# Editing a minibinder against a bacterial plasmid stabilization protein

Target, plasmid stabilization protein: MPVYTVLWEKGTKHDLKTLGRKAAEHIREAVETKLAHDPRQGKQLQGDFKPPLWSYRTGVYRVIYTITDSELVIWVVRVGHRKEVYRKL

Starting binder: SPKRKRIRLEVDFQLVIDEMKDILANNEDKALKELLEKLAAGAPAAEQEEIIEEVQKRLEKEGDKELLEEVKELKKLQKAIKKEEKKEEKAQQ

Modelled complex:
């Protein structure tokens, strides 16, 4: 499989800053070393998004992105913290 | 722009639904899961309100306080999406 180039939208850079340095390092590493090598391991989001949006989980975070196969590009459009829904299990 | 704000809200709406599905992965209430799929597929606003109310009723019966917080977030996002849609409609007039 080809390796995709990861591009980060301006709003996503703000999201990473809000999450903090440790979270940002984790997310960047996961995206660059795993997602970029297999972009479809994520889950395509439902909804009528154009272009289609995908969600990738890593640790307690989610990465929202688009895939452009013709350019071998992943555009990361949002990152965020998963809610800690299992904390009390 | 208003369109970008609405799209981000719609992404958040889908993410809340997806998180609820994760919490409910081992839950045997198939009707509840089907209601969440209807919300994810995109229903007209009035139908979405009815579906969210039914989801809330089922979760209150089960006593799932964590999922009820997710329902509050869904309602908040739905209201915000409606507000942004109205702004877009006025801008086109």
């Amino acid at each position: 499989m080809p390796v995709y180039t990861v591009l980060w939208e301006k709003g996503t850079k703000h999201d990473l800053k809000t999450l903090g340095r440790k979270a940002a390092e984790h997310i960047r590493e996961a995206v660059e070393t795993k997602l970029a090598h297999d972009p479809r391991q994520g889950k395509q989001l439902q909804g009528d998004f154009k272009p289609p949006l995908w969600s990738y989980r890593t640790g307690v975070y989610r990465v929202i992105y688009t895939i452009t196969d013709s350019e071998l590009v992943i555009w990361v459009v949002r990152v965020g913290h998963r809610k800690e829904v299992y904390r009390k299990l | 722009s208003p369109k970008r704000k609405r799209i981000r809200l719609e992404v958040d709406f889908q993410l809340v639904i997806d998180e609820m599905k994760d919490i409910l992965a081992n839950n045997e209430d198939k009707a509840l899961k089907e209601l969440l799929e209807k919300l994810a597929a995109g229903a007209p606003a009035a139908e979405q309100e009815e579906i969210i109310e039914e989801v809330q009723k089922r979760l209150e019966k089960e006593g799932d306080k964590e999922l009820l917080e997710e329902v509050k977030e869904l309602k908040k996002l739905q209201k915000a999406i409606k507000k942004e849609e109205k702004k877009e409609e006025k801008a086109q007039q």

All structures and binding effects described here are computed predictions, not measurements.

## Q14→H

Q: What does Q14→H in the binder's helix 1 do?

A: It is predicted to destabilize the complex, so the starting design remains the baseline. Glutamine rests against target Q46 and F49, whereas the histidine design cannot be placed reliably. A rigid ring may fit there less well than a flexible amide.

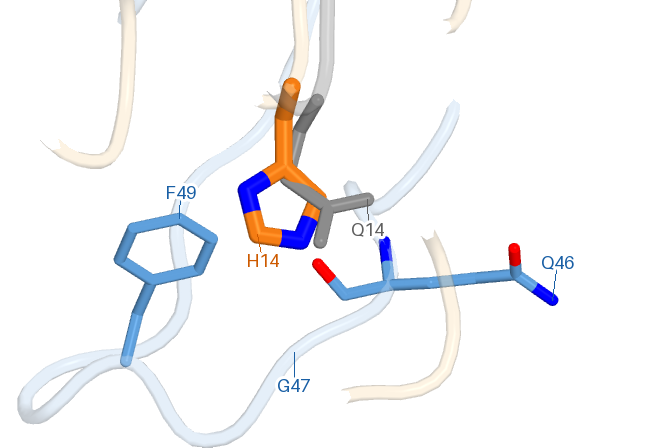
Q14→H beside target Q46, G47 and F49, with the old side chain gray, the new one orange and target residues blue. Only one of the repeated predictions is pictured each time, with dashes for its possible hydrogen bonds; the text goes by what most predictions agree on, which may be fewer bonds.

## D12→N

Q: How does D12→N in helix 1 fare?

A: It comes out far ahead in the prediction and becomes the baseline. Aspartate forms a salt bridge with target R78. Asparagine instead hydrogen-bonds to R78 and the backbone of target Y86 and K88, and lies against Y86. Its amide can donate hydrogen bonds, which aspartate cannot, and this probably outweighs the lost charge. Elsewhere, binder E73 gains a bridge to target R87, while some other polar contacts disappear.

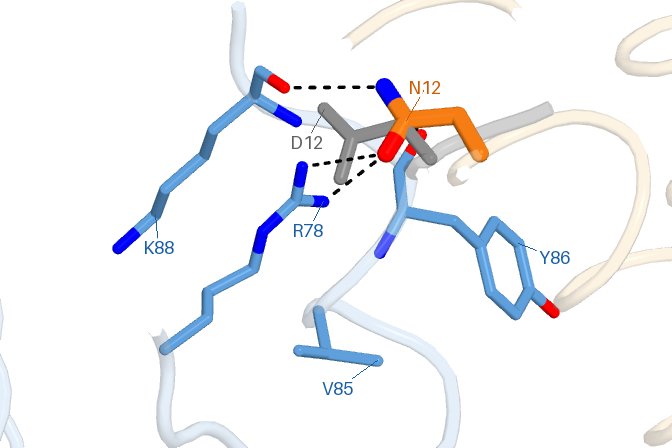
D12→N with target R78, V85, Y86 and K88.

## L15→F/E70→I

Q: What follows from L15→F/E70→I, in helices 1 and 4?

A: The modelled interaction gets much weaker, with no dependable bound arrangement. Binder L15 nestles among target L45, I64 and Y86, while binder E70 hydrogen-bonds to Y86 and pairs with target R87. Crowding by phenylalanine, loss of those polar contacts, or both could be responsible.

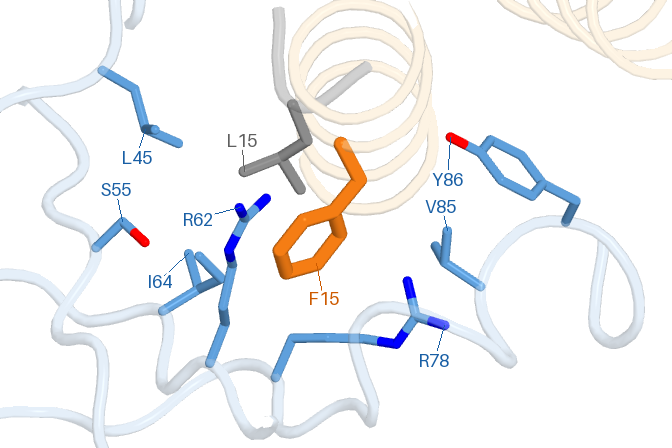
L15→F among target residues including L45, I64 and Y86.

## K33→V

Q: Does K33→V in helix 2 make a difference?

A: It is predicted to be very damaging. Neither side chain has a lasting contact with the target, so the interface does not explain the result.

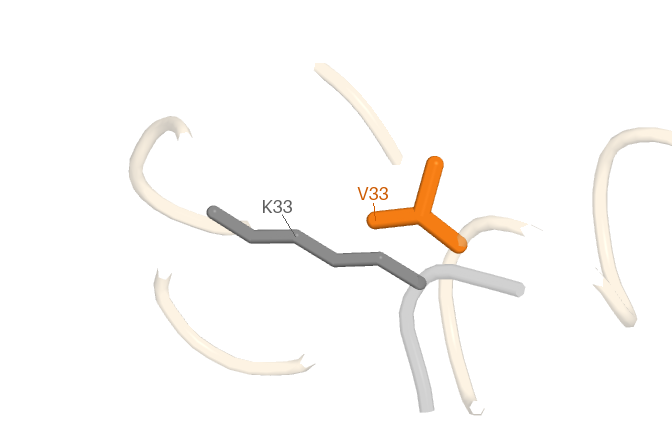
K33→V, with no target residue near enough to draw.

## K21→D

Q: What happens when K21→D reverses a charge in helix 1?

A: The design is inferior by the score. Lysine's hydrogen bond to target Q46 gives way to a salt bridge with target K43. A new charge pair apparently need not repay the contact it replaces.

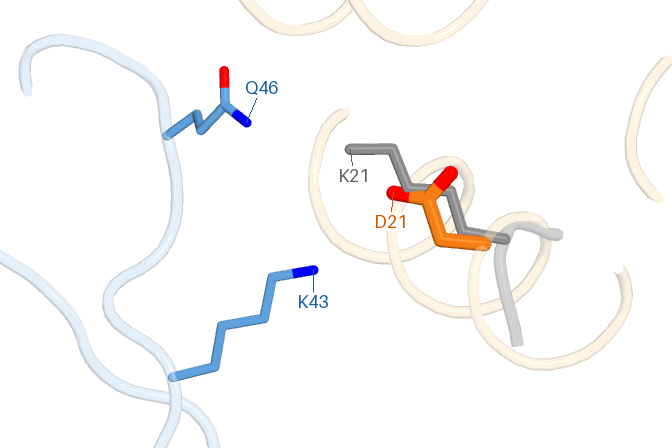
K21→D near target K43 and Q46.

## V16→A

Q: What is the effect of shortening a helix 1 side chain with V16→A?

A: The edit is predicted to stabilize the complex and joins the baseline. Both residues touch target Y86, and binder E73 now also leans on target R87. Alanine favors helices more than valine does and may leave the tyrosine more room.

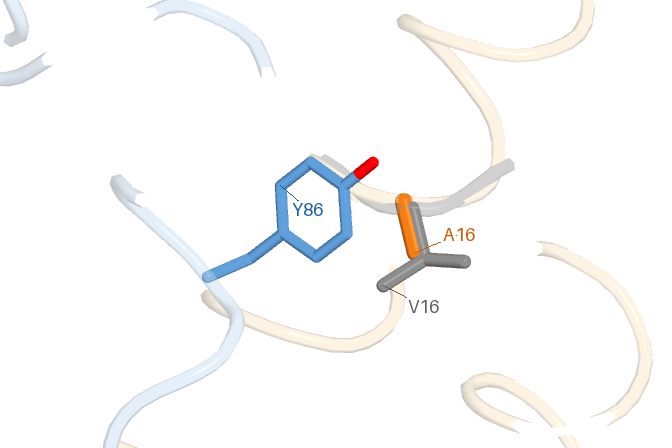
V16→A next to target Y86.

## V11→L/L15→H

Q: How does V11→L/L15→H in helix 1 compare with the baseline?

A: It falls far behind in the prediction, and its placement is uncertain. In the baseline, V11 meets target F49 and L53, and L15 meets target L45, I64 and Y86. Burying a polar histidine on this nonpolar surface is plausibly costly, though the two edits are not separated.

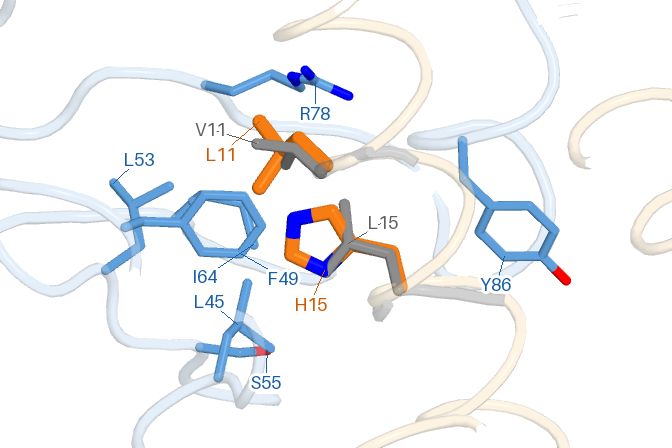
V11→L/L15→H laid onto the earlier design's pose, near target L45, F49, L53, I64 and Y86.

## V11→M/L77→I

Q: What comes of V11→M/L77→I, in helices 1 and 4?

A: The modelled interaction gets stronger, and both edits enter the baseline. Methionine keeps valine's contacts with target F49 and L53, and its longer, flexible chain also reaches target R78. Binder I77 grazes target Y86, whereas leucine has no persistent contact. Either edit could supply the gain.

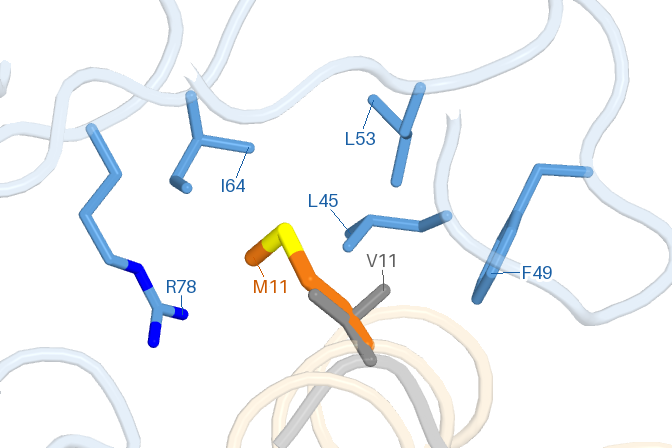
V11→M with target L45, F49, L53, I64 and R78.

## I23→E

Q: What does adding an acid to helix 1 with I23→E do?

A: It is predicted to be tolerated, with little change, and is not kept. Isoleucine only brushes target R82 and K83, while glutamate forms a salt bridge with R82. Binder E70, however, loses its bonds to target Y86 and R87, which may cancel the benefit.

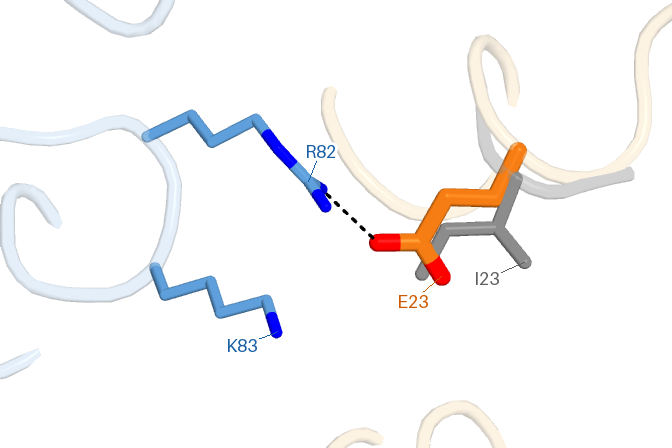
I23→E beside target R82 and K83.

## E19→D

Q: How does the shorter acid of E19→D do in helix 1?

A: It is predicted to destabilize the complex greatly. Glutamate bridges target R62 and R82 and lies against target Y86. Aspartate keeps R82 and hydrogen-bonds to Y86 but loses R62, probably for lack of reach. New salt bridges from binder D18 and E66 do not appear to compensate.

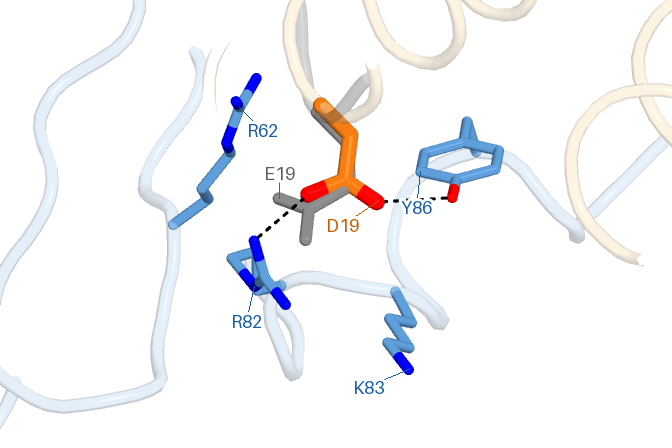
E19→D with target R62, R82, K83 and Y86.

## E19→L

Q: What about a nonpolar residue there, E19→L?

A: The design comes out behind in the prediction. Leucine sits against target R82, K83 and Y86 but forms neither of glutamate's salt bridges. It costs less than aspartate, suggesting that packing or helix preference matters here alongside charge.

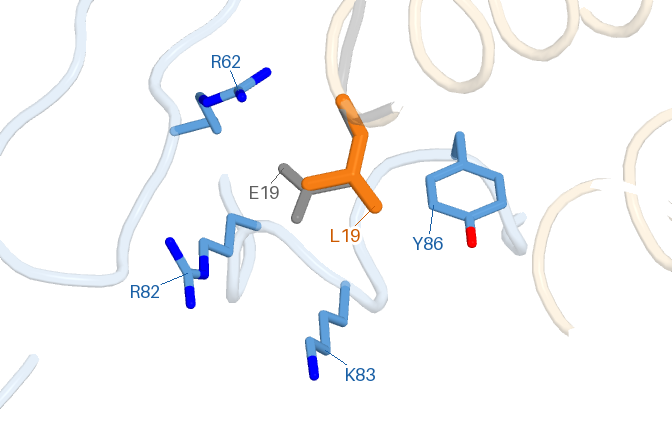
E19→L amid target R62, R82, K83 and Y86.

## D18→W

Q: Where does D18→W in helix 1 leave the design?

A: It is far inferior by the score, and no trustworthy pose emerges. Aspartate pairs with target K43 and R57. Tryptophan removes that charge and is probably too bulky for this basic patch.

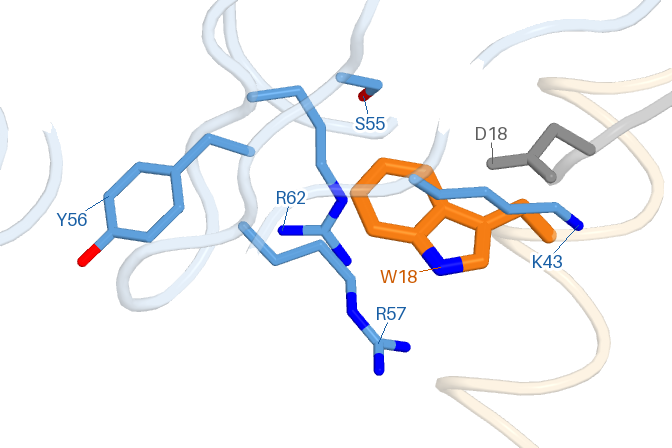
D18→W near target residues including K43, R57 and R62.

## A16→S/A40→L

Q: What results from A16→S/A40→L, in helices 1 and 2?

A: The pair is predicted to be highly damaging, leaving the binder without a clear position. Binder A16 touches target Y86, and binder A40 touches target Q46. Serine adds polarity and leucine adds bulk, but this design alone cannot tell their effects apart.

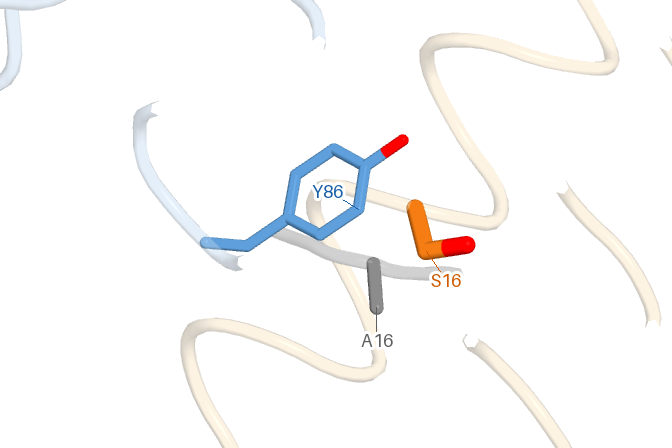
A16→S beside target Y86.

## E70→D

Q: Does shortening a helix 4 acid with E70→D matter?

A: The design comes out about level in the prediction, and the baseline stays. Aspartate retains the hydrogen bond to target Y86 but loses the bridges to target K83 and R87. New contacts, including binder E66 with target R82, may offset that loss.

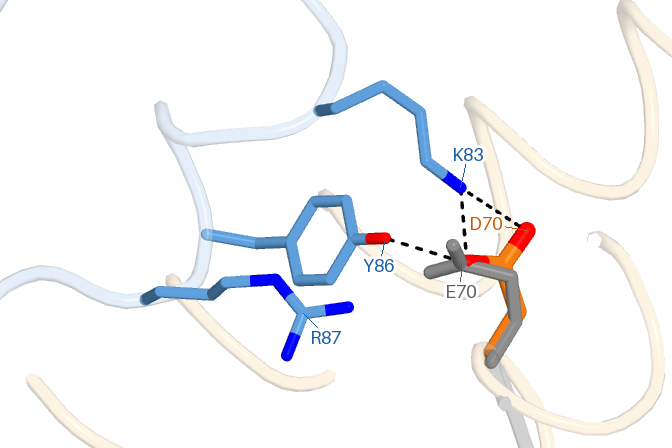
E70→D with target K83, Y86 and R87.

## I23→V/E73→Y

Q: How does I23→V/E73→Y, in helices 1 and 4, turn out?

A: The modelled interaction gets weaker. Binder position 23 still only skims the target. Tyrosine stays against target R87 but lacks glutamate's salt bridge to it and its contact with target Y86. Those losses are a plausible cause, although neither edit is tested alone.

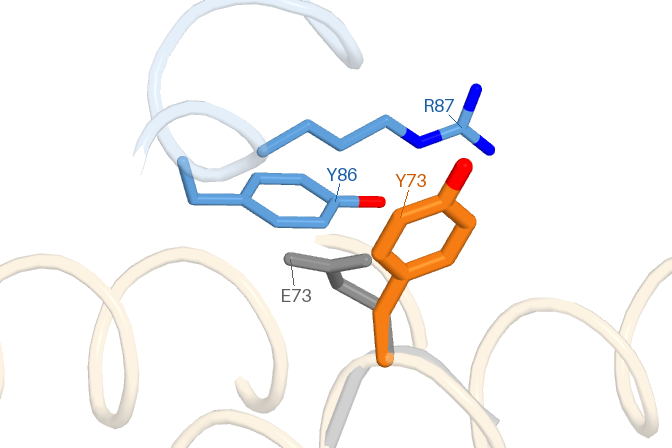
E73→Y near target Y86 and R87.

## A16→S

Q: What does A16→S in helix 1 do by itself?

A: It is predicted to destabilize the complex severely, even without A40→L, and again no reliable pose is found. Alanine and valine both offer target Y86 a nonpolar surface. Serine's hydroxyl may be costly to bury against that ring.

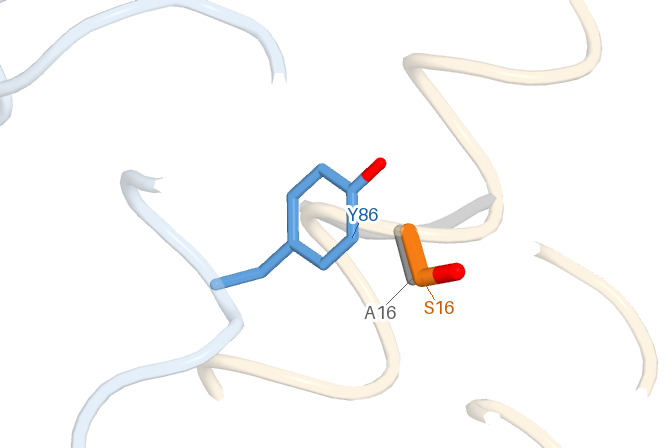
A16→S laid onto the earlier design's pose, beside target Y86.

## Q14→N/D22→N

Q: What happens with two asparagines in helix 1, Q14→N/D22→N?

A: The design lands far behind in the prediction. The shorter N14 keeps target F49 but loses target Q46 and G47. Neutral N22 makes only glancing contact with target R57 and R62, where aspartate forms salt bridges. Lost reach and lost charge may both contribute.

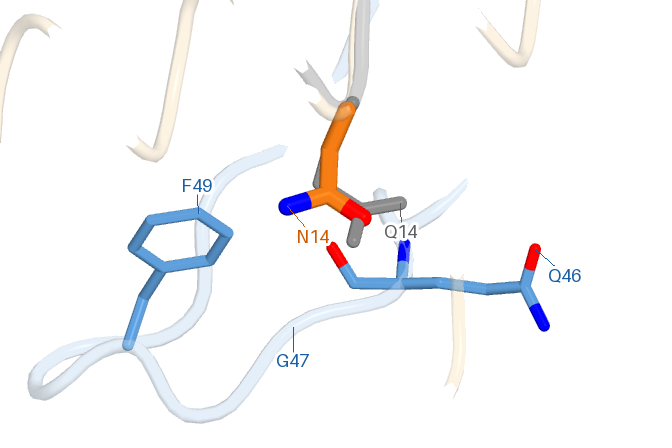
Q14→N with target Q46, G47 and F49.

## D18→E/E19→M

Q: How do the helix 1 neighbors D18→E/E19→M fare?

A: Together they are predicted to be damaging. Binder E18 holds target K43 but loses target R57. Binder M19 lies against target K83 and Y86, giving up the bridges to target R62 and R82. Poorer charge pairing at either position could explain the decline.

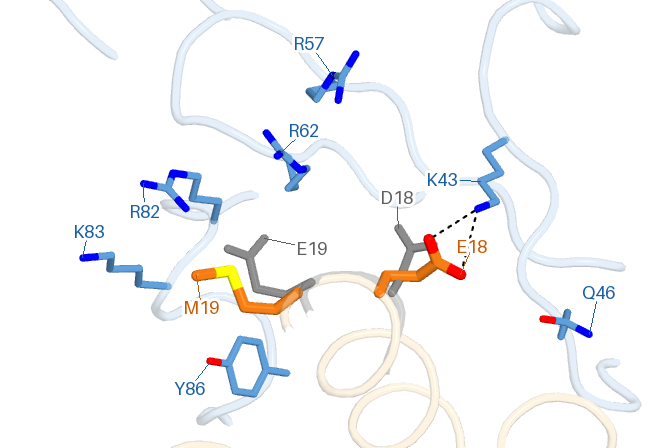
D18→E/E19→M among target residues including K43, R57, R62, R82 and Y86.

## What this target wants from a binder

The best design carries V11→M/D12→N/V16→A/L77→I. It is far superior to the start by the score, and its interface is modelled with confidence.

Final binder: SPKRKRIRLEMNFQLAIDEMKDILANNEDKALKELLEKLAAGAPAAEQEEIIEEVQKRLEKEGDKELLEEVKELKKIQKAIKKEEKKEEKAQQ

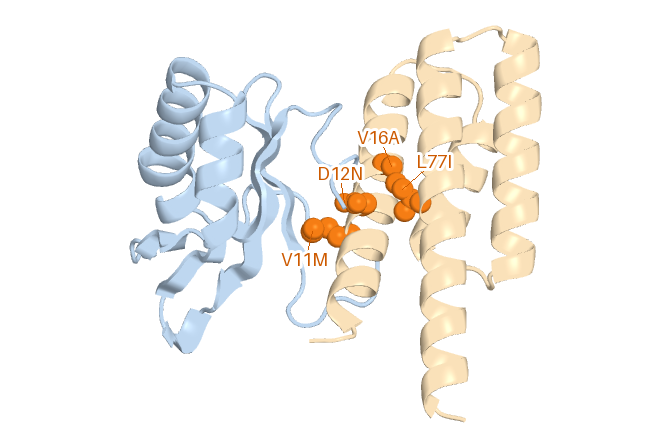
The final complex, with the target pale blue, the binder pale orange and side chains that differ from the start as orange spheres.

The predictions favor an interface carried mainly by the binder's helix 1. Nonpolar M11 and L15 cover the patch formed by target L45, F49, L53 and I64, while binder Q14 spans target Q46, G47 and F49. Around target Y86, they favor an amide at binder position 12 that can bond to the target's backbone, and a small nonpolar residue at 16.

They also favor acids of suitable length, binder D18, E19 and D22, opposite target K43, R57, R62 and R82. In helix 4, binder E66, E70 and E73 add pairing with target K83 and R87, and position 70 accepts either acid.

The predictions argue against histidine at binder position 14, serine at 16, tryptophan at 18, a shorter or uncharged residue at 19, and aspartate at 21. Replacing binder L15 or D22 looks risky, though that evidence comes only from paired edits. K33→V is also disfavored, so even positions without a steady target contact call for care.